The site on this target, an HTH LytTR-type domain-containing protein from Hymenobacter, mixes greasy leucine, isoleucine and phenylalanine side chains with charged arginines and a glutamate. A binder has to cover the nonpolar surface while accommodating the charges beside it. Here the binder is a nanobody, numbered sequentially along its chain rather than by an antibody scheme. All structures and outcomes are computed, and none has been checked by experiment.

Target sequence: MRLAEVWLFEISGSYTQIYFDQHRPLIPRTLQHLEQRLDGRVFFRANRQQIINLNWVESIEPWFSNTLKIRLRGGPEVEVSRQQSGRFRELLSL

Starting nanobody: QVQLQESGGGLVQPGGSLRLSCAASGTTLSDNLVGWYRQAPGKERELVASIFPRGATIYAESVEGRFTISRDNVKNTLYLQMNSLKPEDTAMYYCRDFSTESWGQGTQVTVSS

This is the structural model for those sequences.
Amino acid sequence: MRLAEVWLFEISGSYTQIYFDQHRPLIPRTLQHLEQRLDGRVFFRANRQQIINLNWVESIEPWFSNTLKIRLRGGPEVEVSRQQSGRFRELLSL
Amino acid sequence: QVQLQESGGGLVQPGGSLRLSCAASGTTLSDNLVGWYRQAPGKERELVASIFPRGATIYAESVEGRFTISRDNVKNTLYLQMNSLKPEDTAMYYCRDFSTESWGQGTQVTVSS
């Protein structure tokens, strides 16, 4: 499994579900742990439940309450929380 | 070695249009998060527009509806179409490849009557 092929990490009970190709393996790692180890130029914490791969983002649009709605390749929609929407814009800033 | 070279800047009247180009070598722009930034005299560099590898775009509020970011994957070139230009758009415009943390040298856009 290459990290570049992963498009989503998502909380699933006590585990984190990895999304790549048609595979959905579970790992015993928190999103906080993953966020500290993953390349922050590529992987972004969208909300409390999800980390997305920015290379798989197909569309971005404004959503309720100063949030963003992001569509990933393959159809999943991910809401970027209000707090993380500010950080998303800062990621793109100097 | 990544190189980014901007062109297409110049002097234009308010309401006019320009198209900026950023030619890249040493990287494949379609694989990367890339964008345009600008810096006016005495101000901090700010994001103008970005395009993601899968084609999603984001724009600064001040340019939305007037500017369009695009790319040509065959020429490995990033574009910024700037319409309805205003004096406040006057700045040095830079191409950035966020994925490689690379910057171009800039092209000057001056909007003045």

Each trial is compared with the baseline, the best design up to that point. Swaps are always in the nanobody.

## Trial 1: Leu33Ile

Leu33Ile, in CDR1, gives a large predicted gain and becomes the baseline. The leucine rests against target Leu92, whereas the isoleucine meets target Leu54. Moving the branch closer to the backbone may fit this nonpolar surface better, though trading one leucine partner for another hardly explains so large an effect.

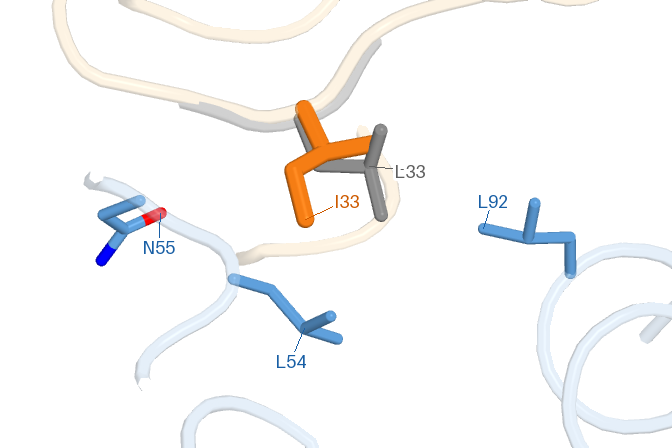
Leu33Ile near target Leu54, Asn55 and Leu92, with the old side chain gray, the new one orange and target residues blue. Dashes in these pictures mark polar contacts in a single prediction; a bond that most other predictions lack is treated as absent in the text.

## Trial 2: Ile58Phe

With Ile58Phe in CDR2, predicted affinity rises sharply, and the swap is kept. The isoleucine only grazes target Ile60, Phe88 and Leu92. The ring lies against all of them and reaches Leu68 and Arg89 as well, while nanobody Phe98 picks up target Leu92. A broad, flat side chain apparently covers hydrophobic surface that the shorter one leaves open.

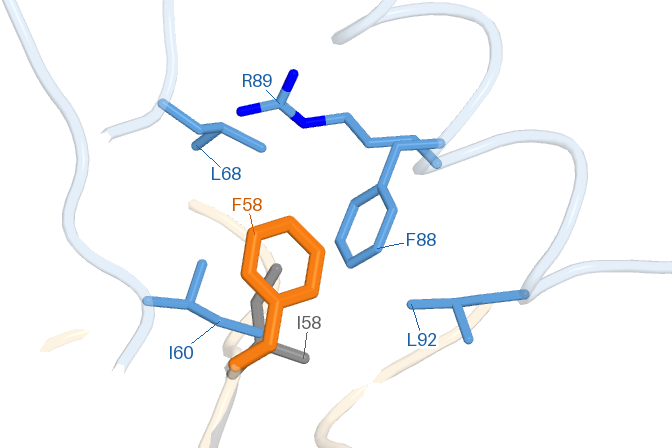
Ile58Phe among target Ile60, Leu68, Phe88, Arg89 and Leu92.

## Trial 3: Phe52Tyr, Phe58Tyr and Phe98Tyr

Together, Phe52Tyr and Phe58Tyr in CDR2 and Phe98Tyr in CDR3 are computed to be strongly unfavorable, and are dropped. The variant has no reliable docking geometry. All three original rings touch target Leu92, and Phe52 also meets target Leu54, Ile60 and Phe88. Hydroxyls could be crowded or left without hydrogen-bond partners in such surroundings, but no single tyrosine can be blamed.

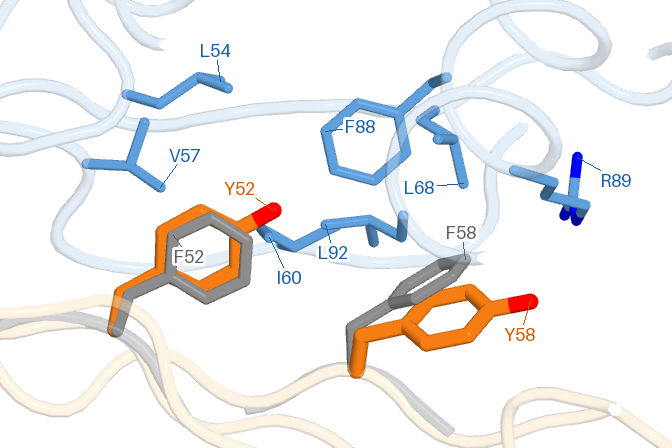
Phe52Tyr and Phe58Tyr laid onto the baseline pose, near target Leu54, Ile60, Phe88 and Leu92.

## Trial 4: Phe52Ile

Phe52Ile brings a large predicted loss, so Phe52 stays. The nanobody can no longer be placed with confidence. Isoleucine is hydrophobic too, so the likely problem is shape: it may be unable to bridge target Leu54, Ile60, Phe88 and Leu92 as the ring does.

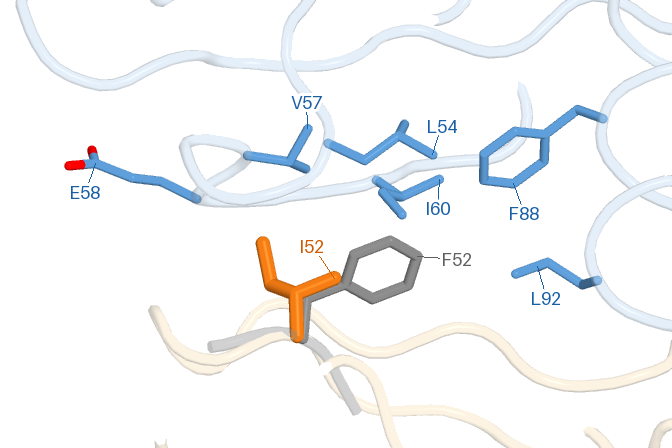
Phe52Ile laid onto the baseline pose, beside target Leu54, Ile60, Phe88 and Leu92.

## Trial 5: Arg54Ala

Arg54Ala, in CDR2, leaves predicted affinity about the same and is not adopted. The arginine forms a salt bridge with target Glu58 but also sits near the like charge of target Arg73. Alanine sheds both charge interactions while still touching target Trp56 and Arg73. Elsewhere, nanobody Ala56 gains a backbone hydrogen bond to Glu58, and Phe98 loses target Leu92. These changes may roughly cancel.

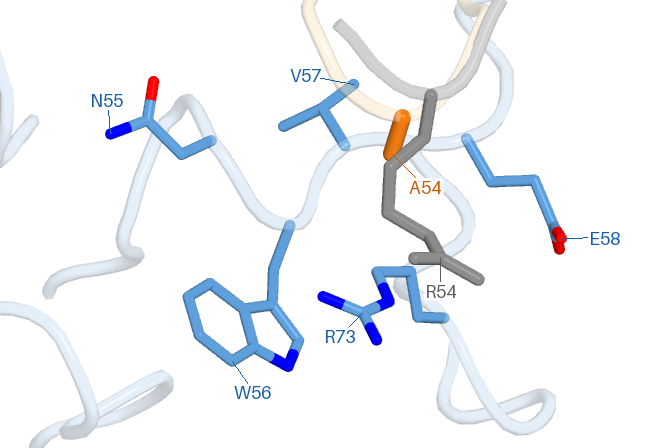
Arg54Ala beside target Trp56, Glu58 and Arg73.

## Trial 6: Ile33Ser, Pro53Asn and Phe98Val

Predicted affinity falls steeply when Ile33Ser, Pro53Asn in CDR2 and Phe98Val are combined, and the baseline stands. No dependable pose emerges. Originally Ile33 touches target Leu54, Pro53 touches Asn55, and Phe98 lies against Arg41, Leu91 and Leu92. Lost nonpolar bulk or a loop loosened by removing proline could each be responsible.

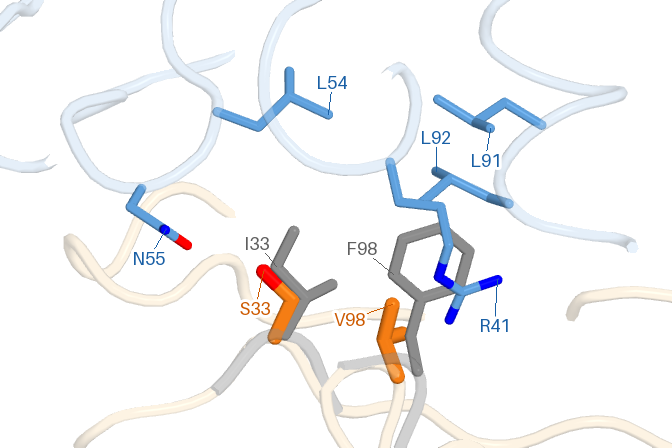
Phe98Val and Ile33Ser laid onto the baseline pose, with target Arg41, Leu54, Leu91 and Leu92.

## Trial 7: Phe58Glu

For Phe58Glu, predicted affinity is far lower, and the swap is discarded. The binding arrangement becomes uncertain. Although target Arg89 is nearby, the ring's other partners are hydrophobic, so a carboxylate would probably give up water with little in return.

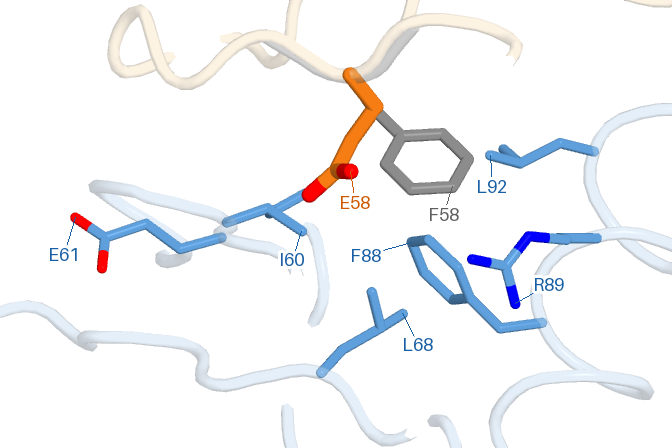
Phe58Glu laid onto the baseline pose, among target Ile60, Leu68, Phe88, Arg89 and Leu92.

## Trial 8: Ser50Phe, Gly55Glu and Arg96Ile

Ser50Phe and Gly55Glu in CDR2, with Arg96Ile in CDR3, produce a large predicted loss and are set aside. Phe50 makes fuller contact with target Leu92 than serine does, and position 55 still only brushes target Glu58. Ile96 touches target Leu94 and removes a like charge near Arg41, but forfeits the arginine's hydrogen bonds to the Leu92 and Leu94 backbone. Nanobody Phe98 also loses its backbone bond to Arg41. The added nonpolar contact may not repay those bonds, although the swaps cannot be separated.

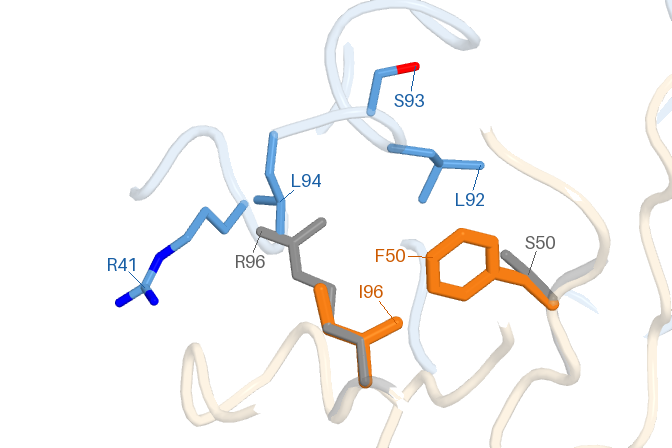
Arg96Ile and Ser50Phe near target Arg41, Leu92, Ser93 and Leu94.

## Trial 9: Phe58Gln

Phe58Gln is computed to be highly unfavorable, and phenylalanine is retained. Of the ring's target partners, glutamine keeps only Ile60. Nanobody Leu47 loses target Leu92 and Arg54 loses its salt bridge, while new contacts appear from Arg45 to target Leu94 and from Ala56 to the target Glu58 backbone. Since a neutral amide also fares badly, the glutamate's charge is probably not the whole problem: both swaps remove the ring's hydrophobic coverage.

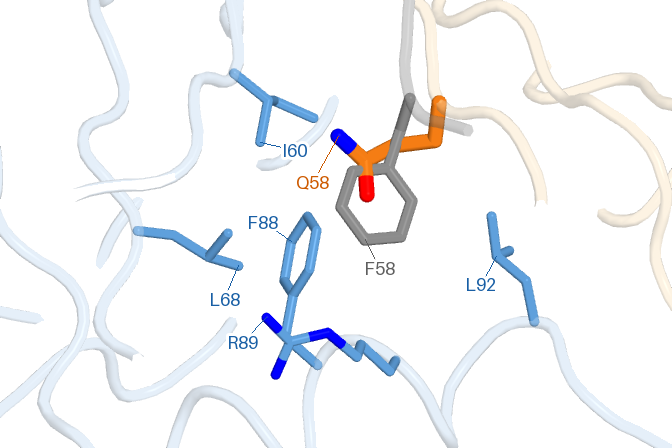
Phe58Gln facing target Ile60, Leu68, Phe88, Arg89 and Leu92.

## Trial 10: Ala56Val

Ala56Val, in CDR2, causes a steep fall in predicted affinity and is not kept. The variant's placement is unreliable. Alanine nestles along the target from Val57 through Ile60, which suggests there is no room for valine's extra methyl groups.

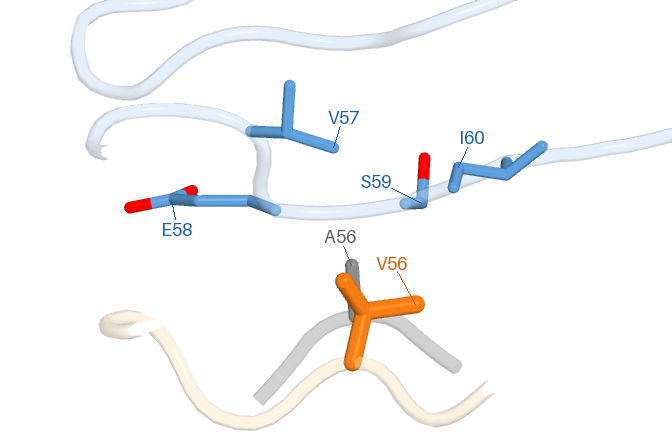
Ala56Val alongside target Val57, Glu58, Ser59 and Ile60.

## Trial 11: Phe52Trp, Arg96Met and Phe98Tyr

With Phe52Trp, Arg96Met and Phe98Tyr, predicted affinity is much lower, so the baseline holds. The nanobody docks differently. Trp52 keeps target Ile60 but exchanges Leu54, Phe88 and Leu92 for Pro62, Leu68, Arg89 and Leu94. Met96 has no stable partner, and Tyr98 leaves target Arg41, Leu91 and Leu92 for Pro62. A bulkier ring at 52 or the lost arginine hydrogen bonds might drive the shift, but neither is isolated.

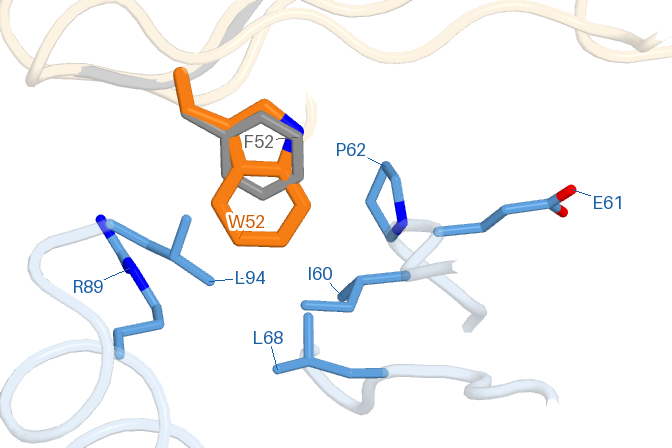
Phe52Trp with the old binder laid onto the new pose, near target Ile60, Pro62, Leu68, Arg89 and Leu94.

## Trial 12: Thr57Met

Predicted affinity is essentially unchanged by Thr57Met in CDR2, and threonine stays. Either residue only skims target Ile60, so this side chain seems to contribute little. Nanobody Ser99 gains a backbone hydrogen bond to target Arg41, with no evident benefit.

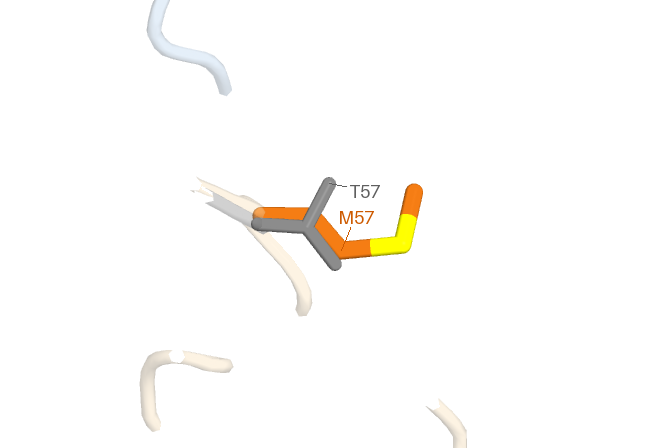
Thr57Met, with no target residue close enough to be drawn.

## Trial 13: Arg54Ala, Phe58Leu and Phe98Arg

Combining Arg54Ala, Phe58Leu and Phe98Arg gives a predicted loss, and none is carried forward. Ala54 again gives up the salt bridge, and Leu58 retains only target Leu92. Arg98 hydrogen-bonds to the backbone of target Arg41 and Leu91 but lacks the ring's contact with Leu92. Because Arg54Ala alone is neutral, suspicion falls on the other two, and the reduced coverage at 58 fits the earlier results there.

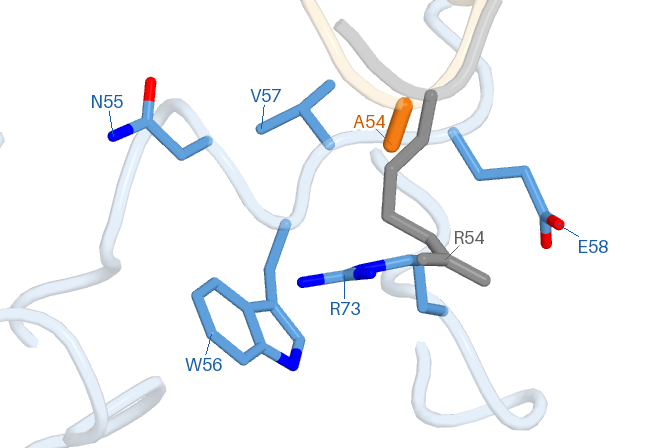
Arg54Ala near target Trp56, Glu58 and Arg73.

## Trial 14: Thr28Ile, Thr57Leu and Phe98Trp

Thr28Ile in CDR1, Thr57Leu and Phe98Trp together yield a predicted gain, and all three enter the baseline. Position 28 has no persistent target contact either way, and 57 still just grazes target Ile60. Trp98 preserves the phenylalanine's interactions with target Arg41, Leu91 and Leu92 and adds hydrogen bonding to the Leu91 and Leu92 backbone. Nanobody Arg54 also gains target Val57. An indole, offering both a broad face and an NH donor, is a plausible source of the gain, but it is not tested alone.

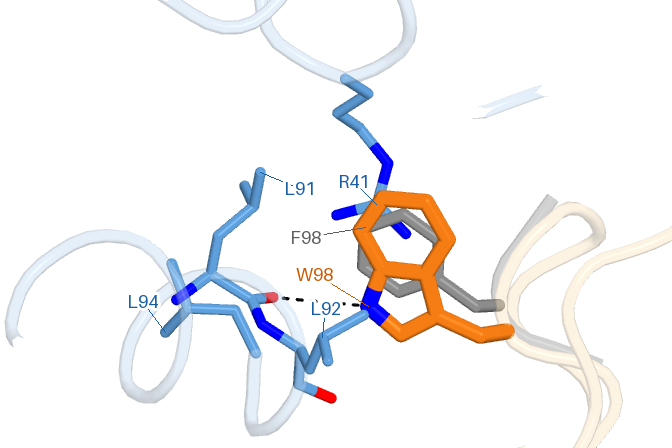
Phe98Trp beside target Arg41, Leu91, Leu92 and Leu94.

## Trial 15: Phe52Leu

Predicted affinity falls with Phe52Leu, so the ring remains. Leucine touches target Val57 and loses Leu54, Ile60, Phe88 and Leu92. As with isoleucine, an aliphatic side chain seems unable to span this patch.

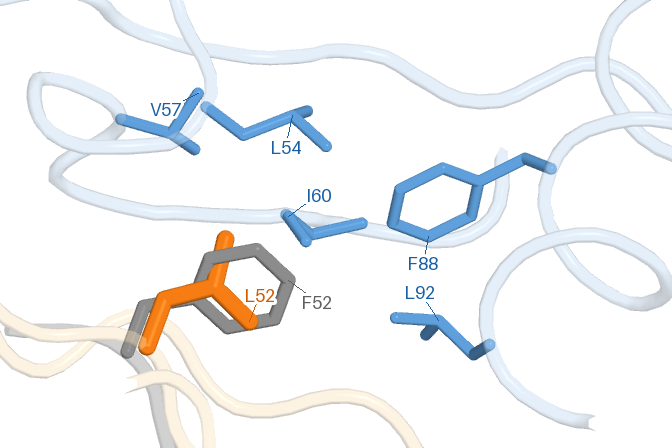
Phe52Leu near target Leu54, Val57, Ile60, Phe88 and Leu92.

## Trial 16: Glu101Lys

Glu101Lys, in CDR3, makes no appreciable difference to predicted affinity and is not taken up. Both residues touch target Arg41, but the swap turns a salt bridge into a pairing of like charges. The contacts do not explain the tolerance, though water may screen these charges.

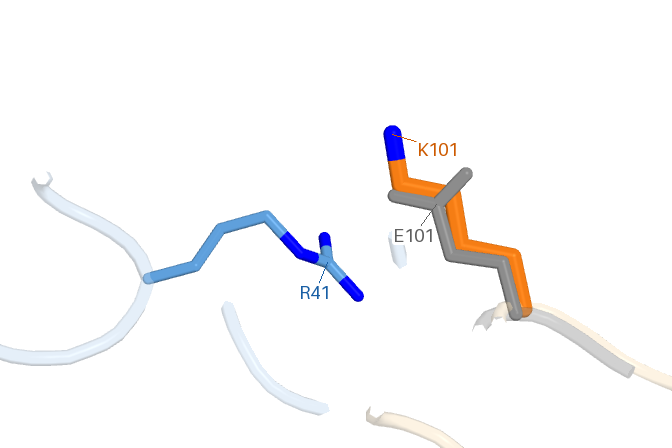
Glu101Lys next to target Arg41.

## What this target wants

The best design comes from trial 14 and carries Thr28Ile, Leu33Ile, Thr57Leu, Ile58Phe and Phe98Trp. Its predicted affinity is far higher than that of the starting nanobody, and its interface is modelled with confidence.

Final nanobody: QVQLQESGGGLVQPGGSLRLSCAASGTILSDNIVGWYRQAPGKERELVASIFPRGALFYAESVEGRFTISRDNVKNTLYLQMNSLKPEDTAMYYCRDWSTESWGQGTQVTVSS

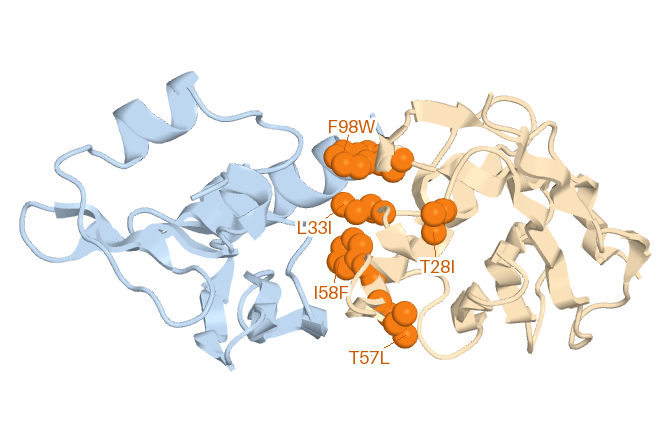
The final complex, with the target pale blue, the nanobody pale orange and side chains that differ from the start as orange spheres.

The predictions favor hydrophobic coverage around target Leu92, Phe88 and Ile60. Phenylalanine is the preferred side chain among those tried at nanobody positions 52 and 58, while framework Tyr37 and Leu47 also contact Leu92. Position 56 appears to need a small residue such as alanine. Isoleucine is favored over leucine at 33, although it is not among the final design's clear contacts.

In CDR3, the favored design pairs Trp98 with Arg96, which hydrogen-bond to the target backbone at Leu91, Leu92 and Leu94, though the evidence for both comes from combined swaps. The salt bridges from nanobody positions 54 and 101 each look dispensable, and position 57 seems permissive. The predictions argue against polar or charged residues at 58, aliphatic replacements at 52, extra bulk at 56, and turning the three contacting rings into tyrosines together.